# Nanobody substitutions against a DUF262 domain-containing protein

A loop glutamate, contacted by all three CDRs of the starting nanobody, distinguished this site on a DUF262 domain-containing protein from Morganellaceae. All structures were modeled, and every effect on binding was a prediction rather than a measurement.

Target sequence: MKLAYPRTKENYTLKVLRLYALTEIFVTPPVVTGDIYTVDLALLHIMTPNNHFKDESKIASLKHSYTHGEKVSPLLVSVVIVDGLPKLAVMDGFQRYCALMEIVAEGGQIEGVDVKEA

Starting nanobody: QVQLQESGGGLVQAGGSLRLSCAASERTISRLTVGWFRQAPGREREFLAQIRSRDGSTYYAESVKDRTTISRDNAKNTVYLEMNNLNADDTGIYFCAAVYGVSFTNDKGYRYWGQGTQVTVSS

Backbone model:
């Protein structure tokens, strides 16, 4: 059963999506600690991929931090609708997103990504 | 900073069982995905089993899944590998390895490695 998403701006926050998260939309339910959500990497979306600069040294440092249990700041996201589905557009954290994607390219499965509303 | 120590290796008769332990040096085993690998003489190191940090779910290599169990005891900060019905092809060095926040089935993804423990299966 598909749930219809409300189309008001209040209905597009992570809190609203959590209220609807008993649905099939979240493959793994988000974990919430205060204002930080832990979500699947697949839910993240890059709105303008061609407008971003990759900092290779920072990406390498972030890959180390992610795989050694070091603290990494949550990505700042906004809820958007892409092809009728909610996605979390990355507003800040492009280098962190790239580091996670490189870990996946190396055969890793990311257990969860910390995000907060922009 | 995380150190892993394998134990429980040695000589085992064919048809017997082994129980290996992987102890972590800090109270971190619950945050780690832990995998077991082995390397037989003249062969590449192979993945055997893993236990994920997040949900404790397990995954096994097809070649050993019918006779192998991986488990975790958070209170003892230890992961175990049990394997039954051993044969000569199970002879080799057994390694535990760990990584935070991610799971891998290839060895290059693991960041912390134990020194290995020898298992020798005699007929």
């Amino acid at each position: 059963m598909k749930l219809a998403y409300p189309r008001t701006k209040e209905n597009y926050t992570l809190k609203v999506l959590r209220l609807y998260a008993l649905t099939e939309i979240f493959v793994t339910p988000p974990v919430v600690t205060g204002d930080i959500y832990t979500v699947d990497l697949a839910l993240l979306h890059i709105m303008t991929p061609n407008n971003h600069f990759k900092d290779e040294s920072k990406i390498a440092s972030l890959k180390h931090s992610y795989t050694h249990g070091e603290k990494v700041s949550p990505l700042l996201v906004s809820v958007v609708i892409v092809d009728g589905l909610p996605k979390l557009a990355v507003m800040d954290g492009f280098q962190r997103y790239c580091a996670l994607m490189e870990i996946v390219a190396e055969g890793g499965q990311i257990e969860g990504v910390d995000v907060k509303e922009a | 900073q995380v150190q892993l120590q394998e134990s429980g290796g040695g000589l085992v008769q064919a048809g017997g069982s082994l129980r290996l332990s992987c102890a972590a040096s800090e109270r971190t085993i619950s945050r780690l995905t832990v995998g077991w690998f082995r390397q037989a003489p003249g062969r590449e190191r192979e993945f055997l089993a893993q236990i994920r940090s997040r949900d404790g779910s397990t995954y096994y290599a097809e070649s050993v899944k019918d006779r192998t169990t991986i488990s975790r005891d958070n209170a003892k900060n230890t992961v175990y590998l049990e394997m039954n019905n051993l044969n000569a092809d199970d002879t080799g060095i057994y390694f535990c390895a760990a990584v935070y926040g991610v799971s891998f089935t290839n060895d290059k993804g693991y960041r912390y490695w134990g020194q290995g423990t020898q298992v020798t299966v005699s007929s």

Numbering was sequential along each chain, not by an antibody scheme. The glutamate, target E111, met binder T33, R52, S53, R54 and G101. CDR3 also lay against the target's Q109 loop and a helix bearing T67 and H68. Each candidate carried nanobody substitutions and was compared with the baseline, the best design so far.

## 1. R31Y and S103I

This candidate was expected to bind far less tightly than the baseline. R31 in CDR1 had hydrogen-bonded to the backbone of target G69, and S103 in CDR3 had paired backbones with target Q109. No reliable pose emerged for the bulkier, less polar pair, and neither substitution was carried forward.

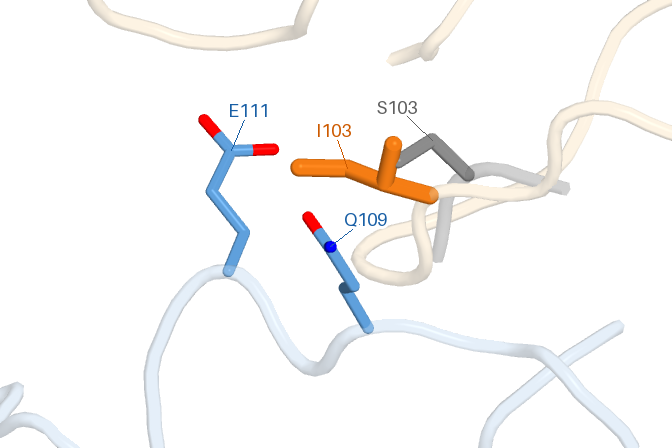
S103I beside target Q109 and E111, with the old side chain gray, the new one orange and target residues blue. Dashes in these pictures mark polar contacts in a single prediction; only those that persist from model to model count as bonds in the text.

## 2. R54N

For R54N, the predicted outcome was essentially unchanged affinity. Asparagine reproduced this CDR2 arginine's packing and backbone-mediated hydrogen bonds with target E111, suggesting that they did not require a positive charge. The baseline retained R54.

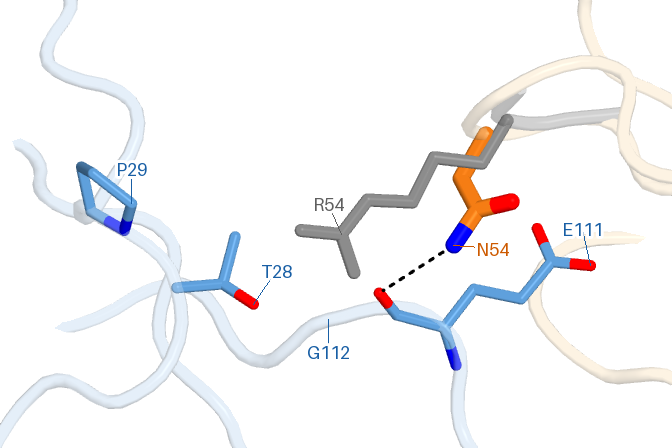
R54N with target T28, P29, E111 and G112.

## 3. Y100T

With Y100T, binding would probably be severely compromised. The CDR3 tyrosine had paired backbones with target T67 and packed against T67, H68 and G69. Threonine, which yielded no dependable pose, was plausibly too short to cover that surface. Y100 stayed.

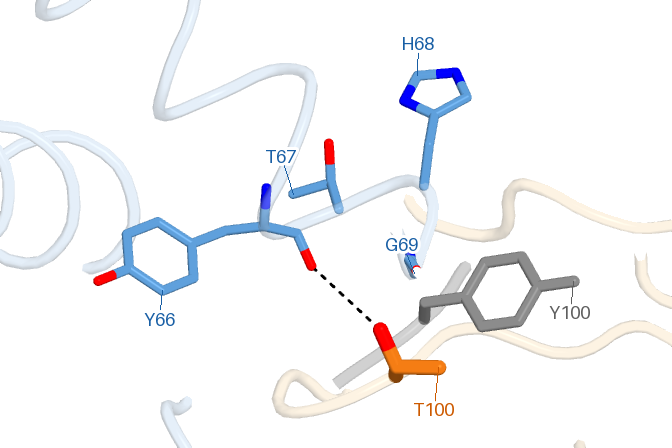
Y100T with target Y66 through G69.

## 4. V102I

The V102I interaction was predicted to lose strength against the baseline. V102 in CDR3 had rested against target I103 and G108. The candidate could not be placed confidently and was dropped; its extra carbon may have crowded a tight space.

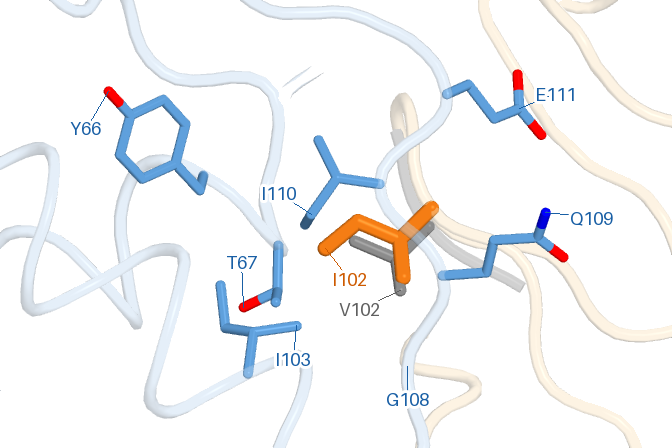
V102I with target Y66, T67, I103 and G108 through E111.

## 5. R31Q and R54T

This candidate was expected to bind less tightly. The two arginines had hydrogen-bonded to target G69 and E111, respectively. Both replacements were polar but shorter and neutral. With the pose uncertain, neither could be singled out, and both were discarded.

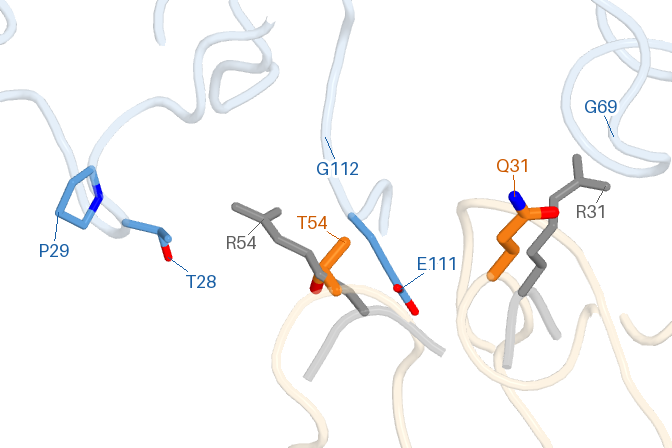
R54T and R31Q with target T28, P29, G69, E111 and G112.

## 6. R52L and K108R

The predicted outcome was a large loss of affinity. R52 in CDR2 had formed a salt bridge with target E111, whereas K108 in CDR3 had no steady contact. Leucine cannot pair with a carboxylate, a plausible cause, although the substitutions were not separated and no trustworthy pose resulted. The baseline stood.

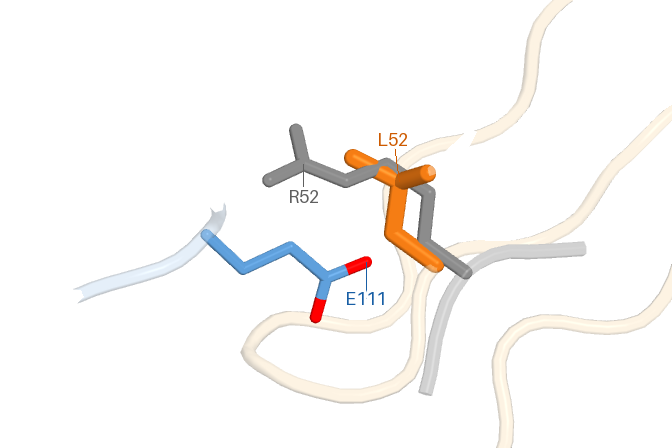
R52L with target E111.

## 7. R54T and Y112H

With these substitutions, binding would probably be compromised. R54 had engaged target E111, and Y112 in CDR3 had packed on target H68. Histidine offered a smaller, more polar ring, but the unresolved pose left its role unclear. Neither substitution was kept.

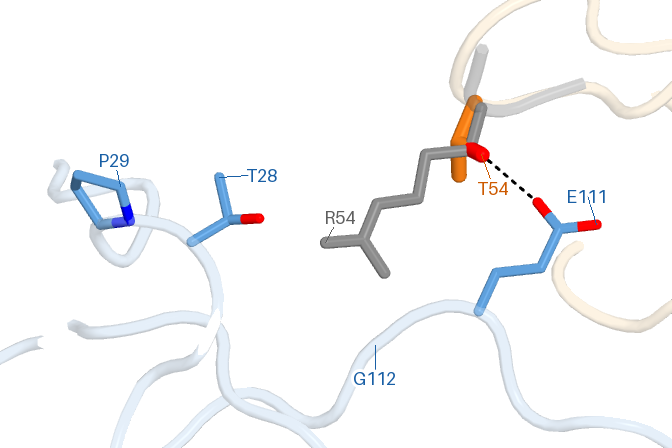
R54T with target T28, P29, E111 and G112.

## 8. R54T and S103I

This interaction was predicted to lose much of its strength. Branched side chains replaced residues that had bonded to target E111 and Q109, and no convincing pose was found. Both S103I candidates fared very poorly, hinting that isoleucine suited this polar spot badly, though it was never tested alone. The pair was dropped.

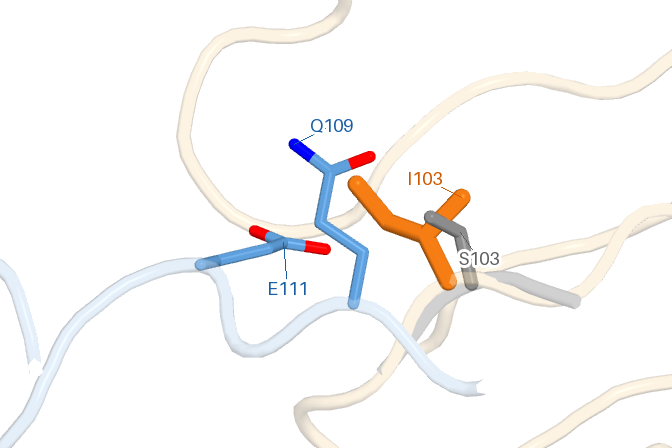
S103I with target Q109 and E111.

## 9. F104L and Y112Q

This candidate was expected to bind far less tightly. F104 in CDR3 had covered target G107 and G108, while Y112 had lain against target H68. Glycines leave backbone exposed for flat rings to rest on, so losing aromatic surface may have mattered. The modeled placement was unreliable, and both rings were retained.

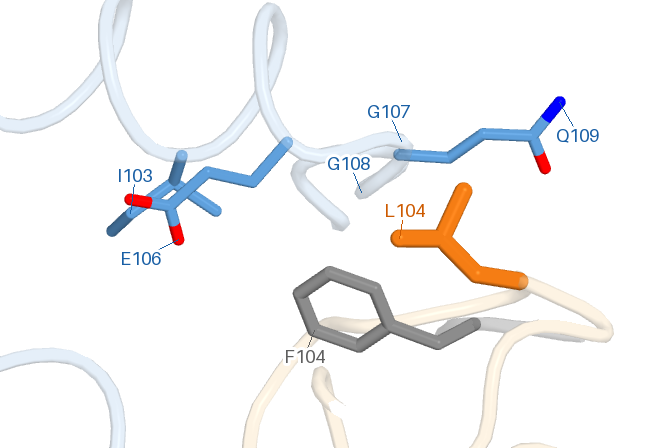
F104L, laid onto the earlier design's pose, with target I103 and E106 through Q109.

## 10. V99L and V102I

The predicted outcome was a loss of affinity. The CDR3 valines had packed on target T67 (V99) and target I103 and G108 (V102). Enlarging both gave no credible pose. V102I alone had produced a comparable decline, so the effect of V99L remained unclear. Neither was adopted.

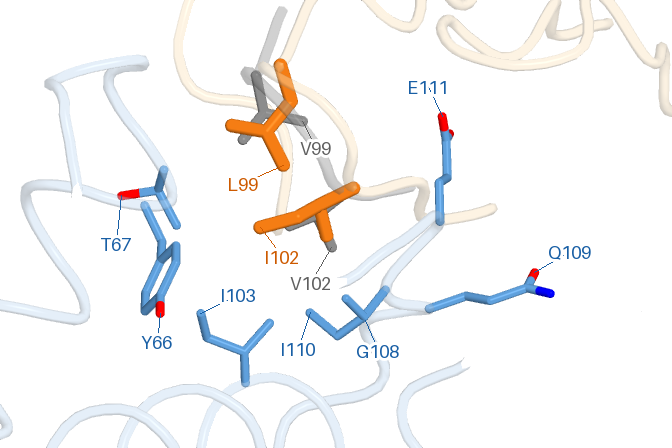
V102I and V99L with target Y66, T67, I103 and G108 through E111.

## 11. R31I and Y100F

With this pair, binding would probably be weakened. Isoleucine lacked the side-chain donors with which R31 could bond to target G69, while phenylalanine kept the ring that had covered target T67 through G69 but lacked its hydroxyl. The pose was doubtful and the causes inseparable, and the baseline remained.

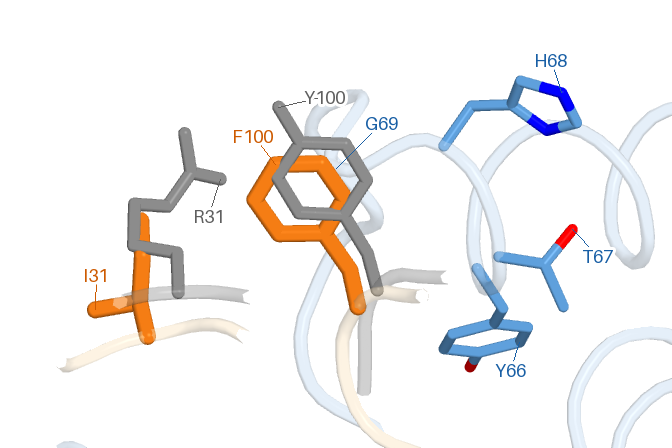
Y100F and R31I with target Y66 through G69.

## 12. K108S

The K108S interaction was predicted to keep roughly the baseline's strength. Neither lysine nor serine touched the target consistently, which probably explained the tolerance. K108 was retained.

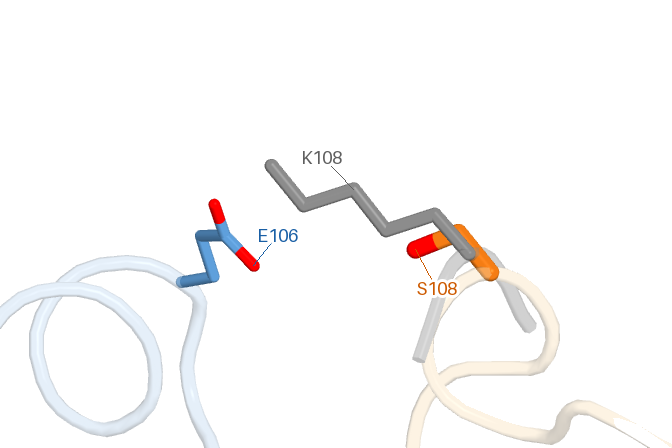
K108S with target E106.

## 13. V102A

The V102A candidate was expected to bind far more tightly. Valine had packed on target I103 and G108, whereas alanine packed on target I110. Together with the V102I result, this suggested a cramped site where a lone methyl let CDR3 settle more comfortably. This candidate became the baseline.

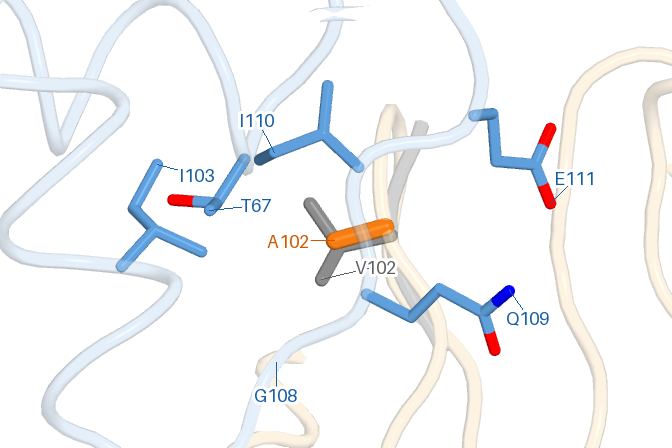
V102A with target T67, I103 and G108 through E111.

## 14. S103T and F104Y

The predicted outcome was a loss of affinity relative to the V102A baseline. T103 kept the backbone pairing with target Q109 and added a hydrogen bond to target E111. Y104 still covered target G107 and G108, and also packed on and hydrogen-bonded to target E106. Elsewhere, binder R54 reached target T28 and P29, and binder R111 formed a salt bridge with target E106. These added contacts did not explain the decline, and the pair was dropped.

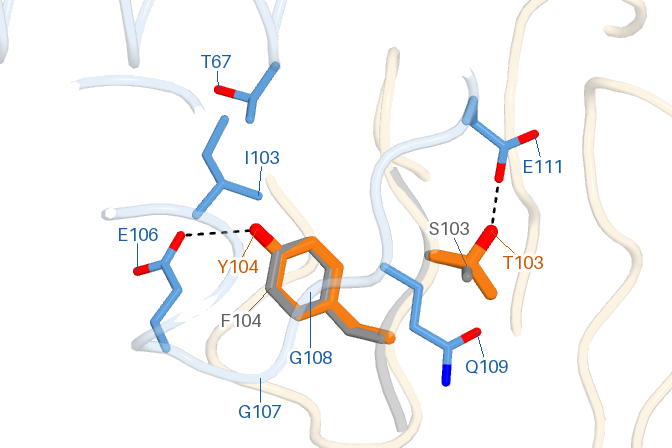
F104Y and S103T with target T67, I103, E106 through Q109 and E111.

## 15. G101R and R111V

With these CDR3 substitutions, binding would probably be improved. R101 preserved glycine's backbone pairing with target E111, packed on target Y66 and hydrogen-bonded to the backbones of target S65, Y66 and E70. Arginine's several donors plausibly suited carbonyls exposed at the helix end. Binder V111 still packed on target T67 and H68 but gave up the hydrogen bond to T67.

Elsewhere, binder R54 gained contacts with target T28 and T38, while binder S53 lost its bond to target E111 and binder D55 came near that like charge. Neither substitution could be credited alone, and both were carried forward.

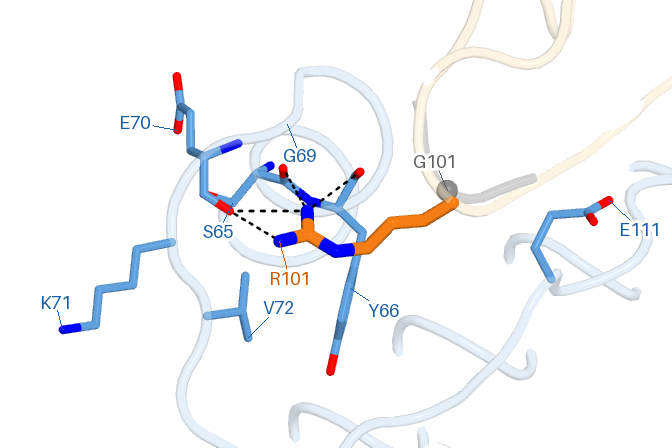
G101R with target S65, Y66, G69 through V72 and E111.

## The resulting design

The best design combined G101R, V102A and R111V. It was predicted to bind far more strongly than the starting nanobody, with moderate confidence in the interface.

Final nanobody: QVQLQESGGGLVQAGGSLRLSCAASERTISRLTVGWFRQAPGREREFLAQIRSRDGSTYYAESVKDRTTISRDNAKNTVYLEMNNLNADDTGIYFCAAVYRASFTNDKGYVYWGQGTQVTVSS

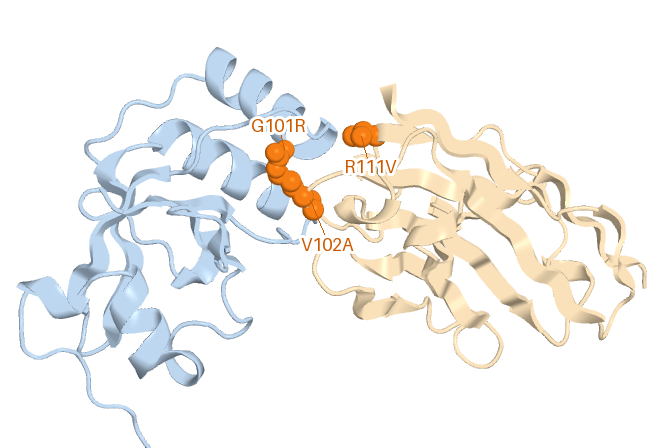
The final complex, with the target pale blue, the binder pale orange and side chains differing from the start as orange spheres.

## What the predictions favored

The predictions favored a CDR3 that paired backbones with target T67, E111 and Q109 through binder positions 100, 101 and 103. The clearest preference was for a small side chain at binder 102, where alanine surpassed valine and isoleucine fell short. Binder Y100 was favored over threonine for covering target T67 through G69. Evidence from paired substitutions supported binder R101 with V111 at the helix end, serine at 103, the rings of F104 and Y112, and arginines at 31 and 52.

Binder 54 tolerated asparagine in the starting design, although its arginine formed a salt bridge with target D40 in the final model, and binder 108 tolerated serine. The predictions argued against enlarging binder 102, stripping aromatic rings from CDR3, or placing hydrophobic residues at the polar contacts with target E111 and Q109. Extra hydrogen bonds did not always raise the predicted affinity.